Student: How does an antibody grip a site where exposed tryptophans sit among charged side chains? The target is ribonuclease P protein component 2 from Candidatus Altarchaeota.

Target sequence: MPKPLLPTLREKNRYIAFEVISDSQFERNELVRGVWAGVLGFLGEQGAGRTSLWAMDWDGSKSTGILRVNRKSVEEVRAAMALIRSVNNKNTVFRVLGVSGTLKSLREKFLNI

Starting Fv: VH: QVQLQESGPGLVKPSETLSLTCTVSGFSTSNYDWHWVRQAPGKGLEWLGVIFLLVFRRYNTPFTSRLTISVDTSKNQFSLKLSSVTAADTAVYYCARGYIDYFDHWGQGTLVTVSS VL: EIVLTQSPDFQSVTPKEKVTITCRASQSVSKYLHWYQQKPDQSPKLLIKHASTLHSGIPSRFSGSGSGTDFTLTINSLEAEDAATYYCQQGFIFPITFGQGTKLEIK

Structure prediction before any mutation:
């Protein structure tokens, strides 16, 4: 088990595996900005800022990716992603495949790598 | 083509606020991120922070209490304010355009000296 | 957060020779590692993005490789104009961090 940190110093992240369903192909940076815009639209400035959302990786051949968020924001970010219908004016749906506390576990359980 | 230009005072007194503006030709908030990076004389590059989508800000840990990055879209500008400066804040300050994870355009840099 | 350690700190090299600079990350940054060139009194300039993708307008003698924690910038057949300081930078996790730099001089 990892060594515990003091509660006031501990950063708690979660990783979200997702896939993109679209007739179009996207680069990581397009999807990151689309997700940020969706999160801003759903949660407003203060809510979006609390998420600590960051895109970790993207596999264009499988149309799958990984996001990092803080633990308390997982459900809000999942909800925001479910409401997205377009990226760069192209029809796009995000589907969450799973959530994990580590990248290793996430990849093994939800991305088969 | 995009061009970035820093402006502001070259000399700032200790304990005061360092204030810089980056003027950007081709300013776009939808596709790019706007960063400040500094370089102390003879030293390496230090990332200070970013603003993106007009509202999202991230600051490097040592600066979270002193740094403010803001944007004025009507002037095609984004700005840096660093409060309570010391001699350790003497550096060349760069503005840079980011594309999520890397910087593809940099301003020319402006030297700011913190001295009495 | 992520410390990038470059090697060597300094290298004096002969024109036309191959130069290799390394960057080691304290934890994985996947492929989100980038290289910049900074000539004296100039702004940094992007050379390589995403570990191995040459940026537009950069000469083909520059190349990059690696993923995870270990990355390499290679200059094949060094030219005099390549005298500069080189930095690696990761964009995987905030805060964004740079390596300490590698200064190349030409003999």
């Amino acid at each position: 088990m990892p060594k515990p940190l003091l509660p006031t110093l501990r950063e708690k992240n979660r990783y979200i595996a997702f896939e993109v369903i679209s007739d179009s192909q996207f680069e990581r940076n397009e999807l990151v900005r689309g997700v940020w815009a969706g999160v801003l639209g759903f949660l407003g400035e203060q809510g979006a800022g609390r998420t600590s959302l960051w895109a970790m990786d993207w596999d264009g051949s499988k149309s799958t990716g990984i996001l990092r968020v803080n633990r308390k924001s997982v459900e809000e970010v999942r909800a925001a992603m479910a409401l997205i219908r377009s990226v760069n004016n192209k029809n796009t749906v995000f589907r969450v495949l799973g959530v994990s506390g580590t990248l290793k576990s996430l990849r093994e359980k939800f991305l088969n790598i | 083509q995009v061009q970035l230009q820093e402006s502001g005072p070259g000399l700032v007194k200790p304990s005061e606020t360092l204030s810089l503006t980056c003027t950007v030709s081709g300013f776009s908030t939808s596709n790019y991120d706007w960063h400040w990076v500094r370089q102390a004389p003879g030293k390496g590059l230090e990332w200070l922070g970013v603003i993106f989508l007009l509202v999202f800000r991230r600051y490097n840990t040592p600066f979270t209490s002193r740094l403010t990055i803001s944007v004025d879209t009507s002037k095609n500008q984004f700005s840096l304010k660093l409060s309570s400066v010391t001699a350790a804040d003497t550096a060349v300050y760069y503005c840079a355009r980011g594309y999520i994870d890397y910087f593809d355009h940099w301003g020319q840099g402006t030297l700011v000296t913190v001295s009495s | 957060e992520i410390v990038l350690t470059q090697s060597p700190d300094f290298q004096s090299v002969t024109p036309k020779e191959k130069v290799t600079i390394t960057c080691r990350a304290s934890q994985s940054v996947s492929k989100y590692l980038h290289w910049y060139q900074q000539k004296p009194d100039q702004s940094p300039k992007l050379l390589i993005k995403h570990a191995s993708t040459l940026h537009s307008g950069i000469p083909s003698r520059f190349s990059g490789s690696g993923s995870g924690t270990d990355f390499t910038l290679t200059i094949n057949s060094l030219e005099a104009e390549d005298a500069a300081t080189y930095y690696c930078q990761q964009g995987f996790i905030f805060p964004i961090t740079f390596g300490q730099g590698t200064k190349l001089e030409i003999k």

Tutor: It has to cover greasy surface while giving nearby charges partners or water. All structures and outcomes here are computed, not measured. Numbering runs sequentially along each chain; binder residues are marked heavy or light, and the rest are the target's.

Student: Heavy D101 forms a salt bridge with target R28, while light G91 grazes R28 and W54. What should heavy D101→L + light G91→A do to binding?

Tutor: Probably weaken it. No reliable pose emerges. Losing the charge pair is a plausible cause, but the mutations are not separated.

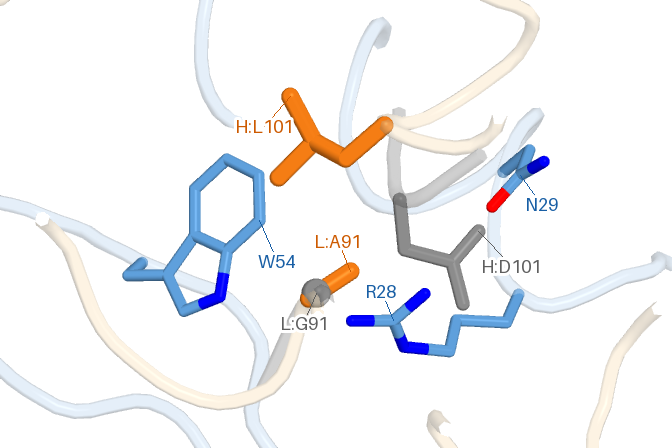
Heavy D101→L + light G91→A overlaid on the earlier pose near R28, N29 and W54, with old side chains gray, new ones orange and target residues blue. These views use one predicted model apiece and draw its polar contacts as dashes; only those that persist from model to model count as bonds in the text.

Student: Heavy D33 pairs with target R33. Is binding diminished by heavy D33→N?

Tutor: Yes, it is predicted to be, and the pose is uncertain. Asparagine keeps the size, so the missing charge probably matters.

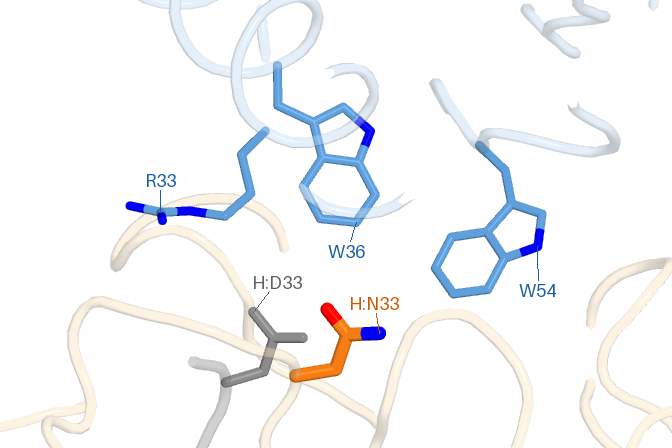
Heavy D33→N beside target R33, W36 and W54.

Student: Heavy I100 rests against target N29, V32 and W54. Is heavy I100→R better, worse or the same as the incumbent?

Tutor: Worse, by prediction, with no dependable pose. A long cation presumably suits neither this greasy patch nor the neighboring arginines.

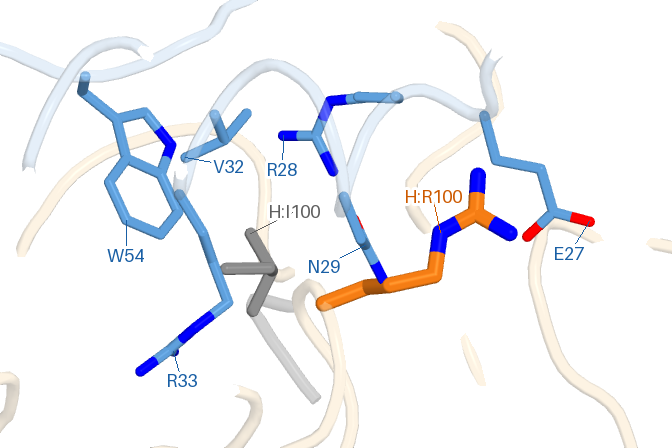
Heavy I100→R overlaid on the earlier pose near target R28, V32, R33 and W54.

Student: Is heavy I100→V, at that same patch, a stronger binder?

Tutor: Yes, far stronger in the prediction, and it becomes the incumbent. Valine keeps those contacts and adds target R33 and W36, perhaps because a smaller side chain lets the loop settle closer.

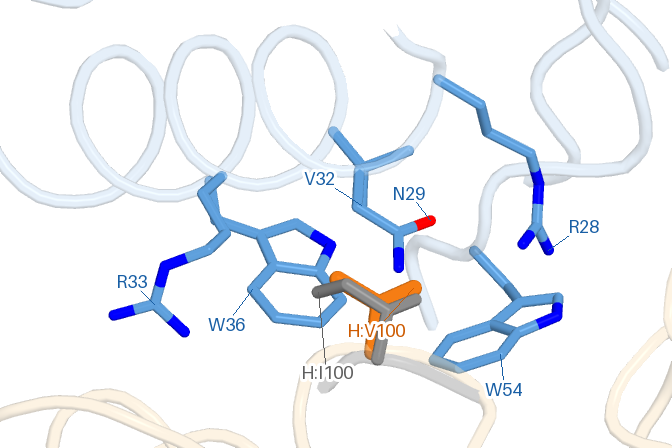
Heavy I100→V among target N29, V32, R33, W36 and W54.

Student: Heavy Y99 lies against target N29 and R33, its backbone hydrogen-bonding to N29. With heavy Y99→K, would binding suffer?

Tutor: Yes, modelled binding suffers. Lysine only brushes those residues, and heavy D101 loses a hydrogen bond to N29. Positive charge beside R33 may unsettle the loop.

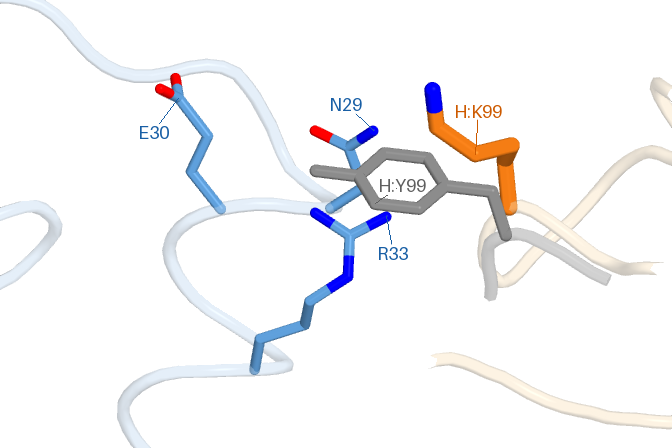
Heavy Y99→K near target N29, E30 and R33.

Student: Heavy F56 touches target W36 and A48. Does heavy F56→E hold on as well?

Tutor: No, it is expected to hold less well. Glutamate reaches target G49 and the S52 backbone, which apparently does not repay the lost nonpolar packing.

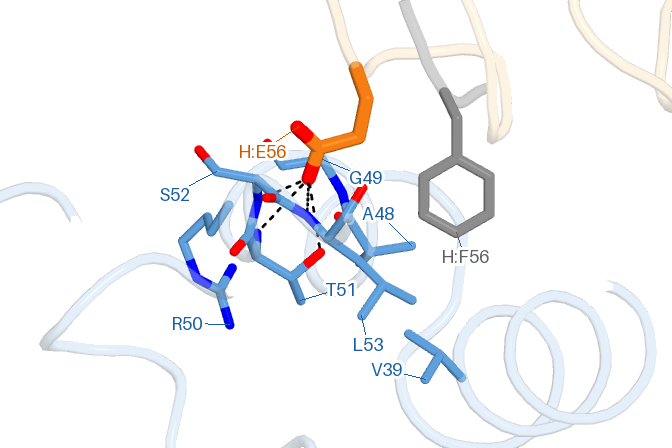
Heavy F56→E near target A48, G49 and S52.

Student: Heavy V55 meets target L40 and E45, and heavy V100 fills the patch around V32. What do you expect from heavy V55→H + V100→S?

Tutor: Probably much weaker binding, with no credible pose. Both mutations make nonpolar contacts more polar, and either could be responsible.

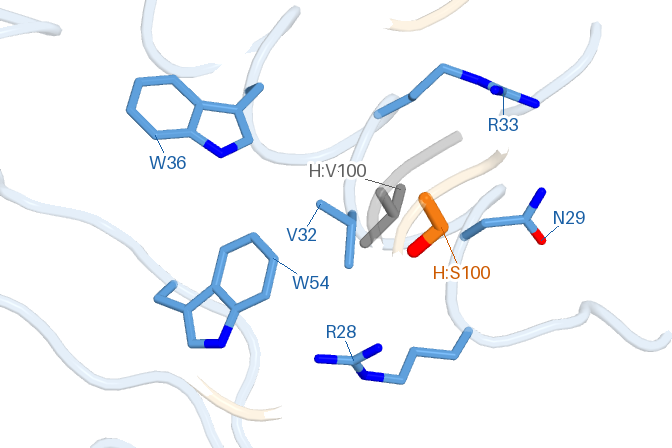
Heavy V100→S near target V32, W36 and W54.

Student: Does heavy Y99→E, replacing the ring against N29 and R33, diminish binding?

Tutor: Yes, computed binding falls, despite a salt bridge to R33 and a hydrogen bond to N29. Heavy V100 loses R33 and W36, and heavy D101 loses N29, which may outweigh the new pairing.

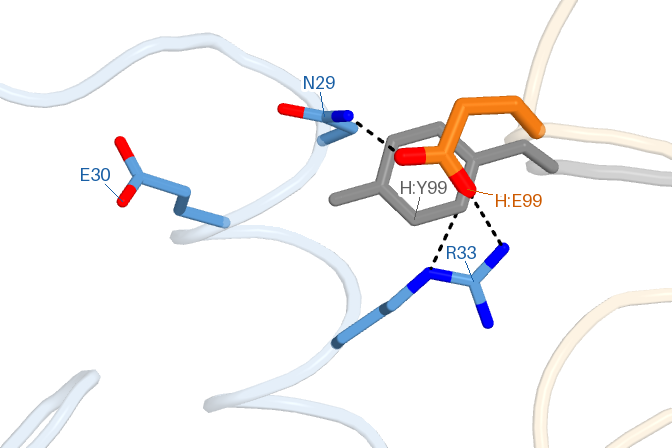
Heavy Y99→E near target N29, E30 and R33.

Student: How does heavy Y99→G + D101→I compare, replacing that ring and the acid that engages R28 and N29?

Tutor: It is predicted to be far worse, without a trustworthy pose. A floppier loop and a lost salt bridge could both contribute.

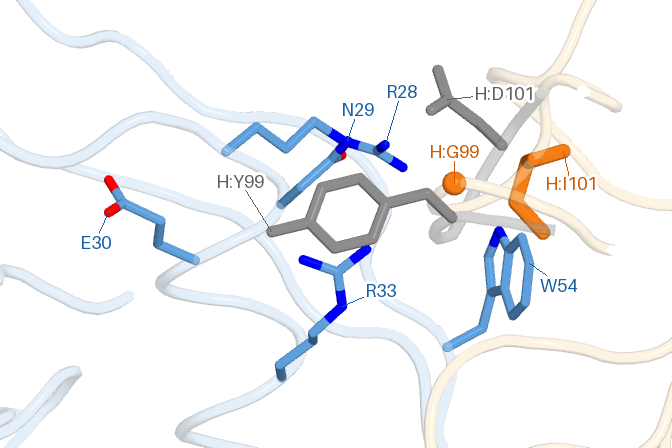
Heavy Y99→G + D101→I near target R28, N29 and R33.

Student: Heavy L53 leans on target W36. Is the heavy L53→V candidate stronger?

Tutor: No, it is modelled as much weaker, and its placement is unresolved. Valine may be too short to reach the tryptophan.

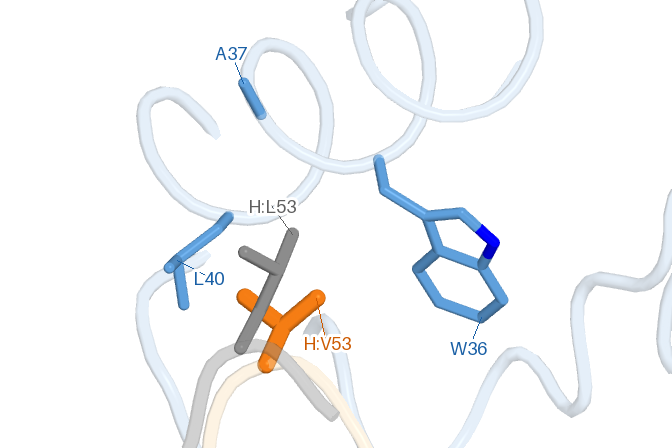
Heavy L53→V near target W36, A37 and L40.

Student: Would binding suffer with heavy Y99→H, a different ring beside N29 and R33?

Tutor: Yes, the prediction declines. The backbone bond to N29 survives, but the ring's packing goes, as does heavy D101's bond to N29. Histidine may support the loop less well.

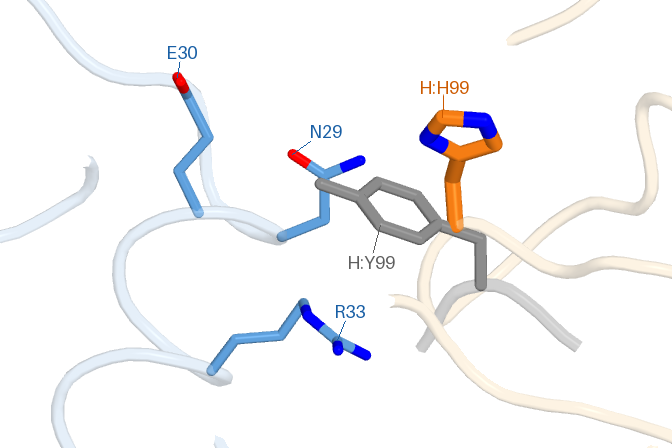
Heavy Y99→H near target N29, E30 and R33.

Student: Light I93 contacts target M56. Does light I93→Y still hold on as well?

Tutor: Yes, about as well by computation, so the incumbent stays. Tyrosine keeps M56 and adds target L103, without evident benefit.

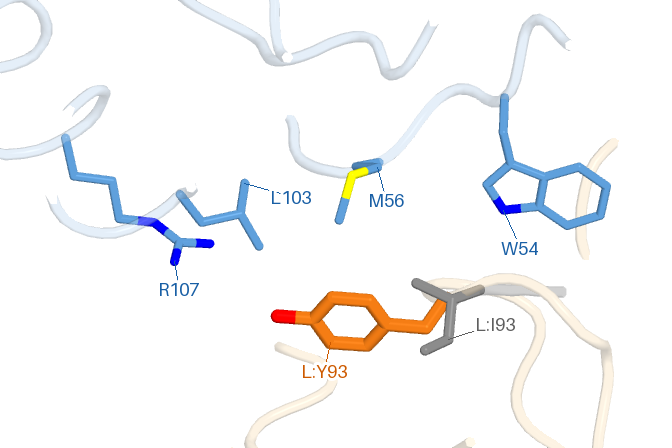
Light I93→Y near target M56 and L103.

Student: Light S30 skims target D57, and heavy Y99 covers N29 and R33. What should heavy Y99→H + light S30→F do?

Tutor: Probably weaken binding. Phenylalanine reaches target R107, but histidine hardly meets its neighbors. That histidine is unfavorable alone, and the added contact evidently fails to rescue it.

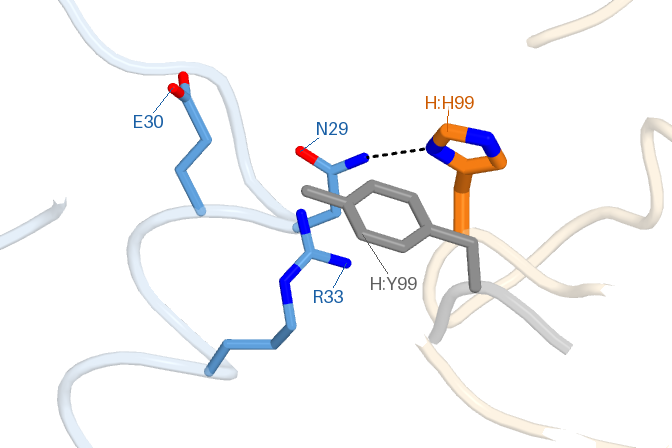
Heavy Y99→H beside target N29, E30 and R33.

Student: Is binding diminished by heavy D101→V alone, where the acid meets R28 and N29?

Tutor: Yes, greatly, in the prediction, and no firm pose remains. Every candidate replacing this acid with a hydrophobe falls behind, suggesting that R28 needs its charge partner.

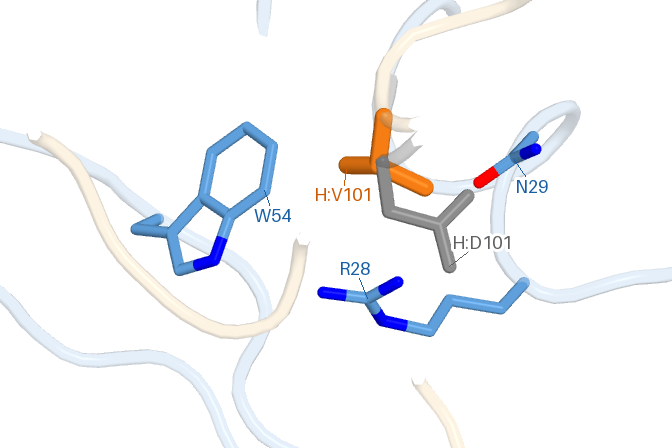
Heavy D101→V near target R28, N29 and W54.

Student: Heavy F56 touches W36 and A48, while heavy V100 touches N29, V32, R33, W36 and W54. Is heavy F56→L + V100→I better, worse or the same?

Tutor: Far better, as computed, and both mutations carry forward. Leucine meets target L40, E45 and A48, heavy L53 gains L40, and isoleucine keeps valine's contacts except W54. This candidate differs from the start only by heavy L56, so leucine accounts for the gain over the start, perhaps by fitting the helical surface better. Whether valine would do better alongside it is untested.

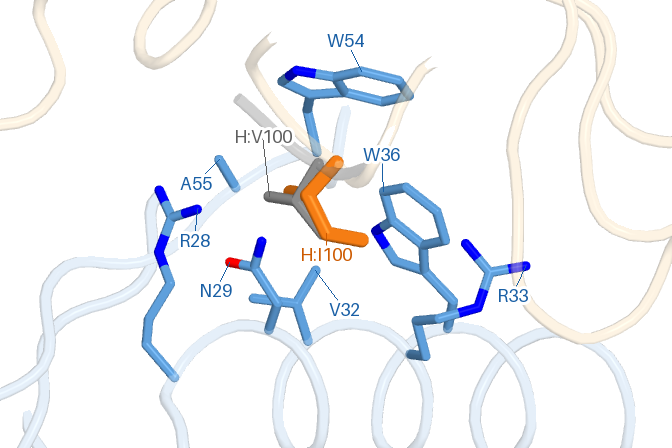
Heavy V100→I among target N29, V32, R33 and W36.

Student: Heavy D33 now pairs with R33 and touches W36. Is heavy D33→E stronger?

Tutor: Yes, it is predicted to be stronger and becomes the incumbent. Glutamate keeps both contacts and adds target W54. The extra methylene probably supplies reach while preserving the charge that asparagine lacks.

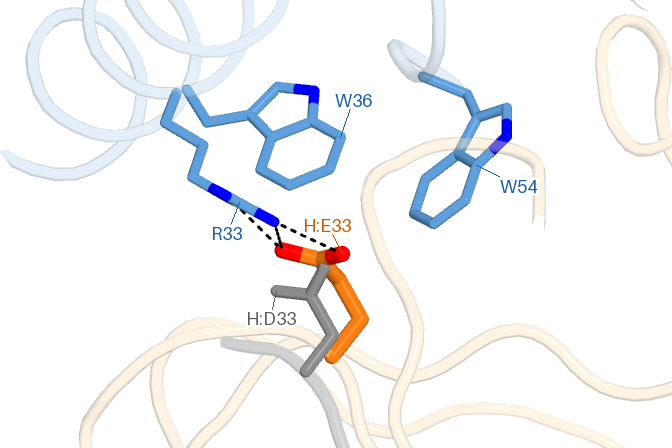
Heavy D33→E beside target R33, W36 and W54.

Student: Heavy Y99 now rests on N29 and hydrogen-bonds to it. Would binding suffer with heavy Y99→T?

Tutor: No, it is expected to hold steady, and the incumbent stays. Threonine makes only glancing contact with N29 and R33, so its contacts do not explain the tolerance. The earlier losses here may depend on the particular substitute or the surrounding design.

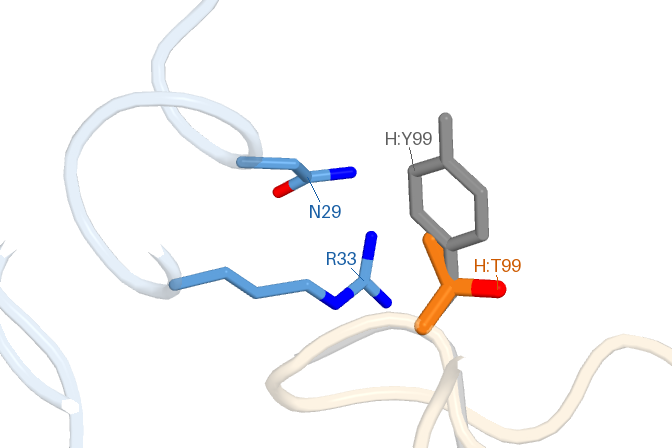
Heavy Y99→T near target N29 and R33.

Student: Heavy F52 covers W36 and W54, and heavy L56 covers L40 and A48. Does heavy F52→S + L56→N hold on as well?

Tutor: No, far less well in the model. The pose shifts, serine finds no stable contact, and asparagine just grazes target G49. Lost hydrophobic cover is the likely cause, though neither mutation can be singled out.

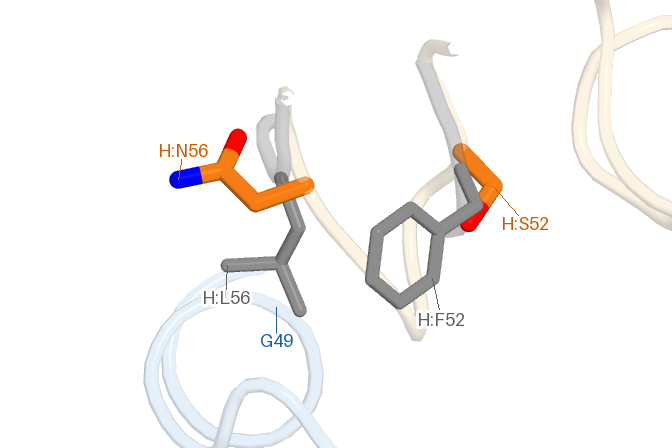
Heavy F52→S + L56→N near target G49, with the old binder overlaid on the new pose.

Student: Which candidate ranks best overall?

Tutor: The one carrying heavy D33→E + F56→L, predicted to bind far better than the start, with a confidently modelled interface.

Its sequence: VH: QVQLQESGPGLVKPSETLSLTCTVSGFSTSNYEWHWVRQAPGKGLEWLGVIFLLVLRRYNTPFTSRLTISVDTSKNQFSLKLSSVTAADTAVYYCARGYIDYFDHWGQGTLVTVSS VL: EIVLTQSPDFQSVTPKEKVTITCRASQSVSKYLHWYQQKPDQSPKLLIKHASTLHSGIPSRFSGSGSGTDFTLTINSLEAEDAATYYCQQGFIFPITFGQGTKLEIK

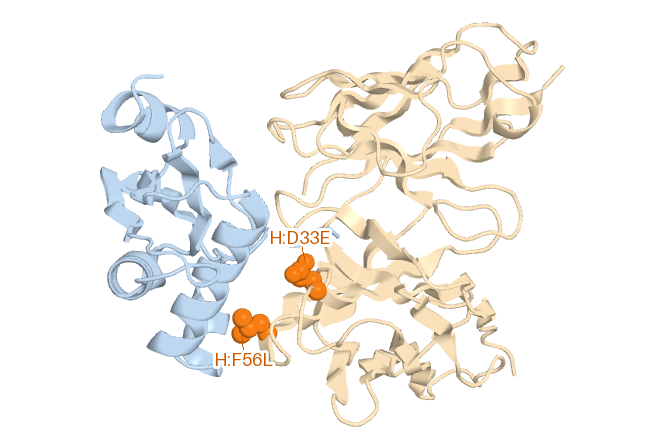
The final complex, with the target pale blue, the binder pale orange and side chains that differ from the start as orange spheres.

Student: What does this target want from a binder?

Tutor: The predictions favor acids facing its arginines: glutamate at heavy 33 for R33, and aspartate at heavy 101 for R28. They also favor closely fitted nonpolar side chains over V32, W36, L40 and W54: phenylalanine at heavy 52, leucines at heavy 53 and 56, and valine or isoleucine at heavy 100. Heavy R57 pairs with target E45 and light Y32 bonds to target D57, though neither is varied.

Light 93 tolerates tyrosine, and heavy 99 is best left as tyrosine or, in the final setting, threonine. The predictions disfavor neutralizing the acids, shortening heavy L53, and putting polar or charged groups into the hydrophobic contacts.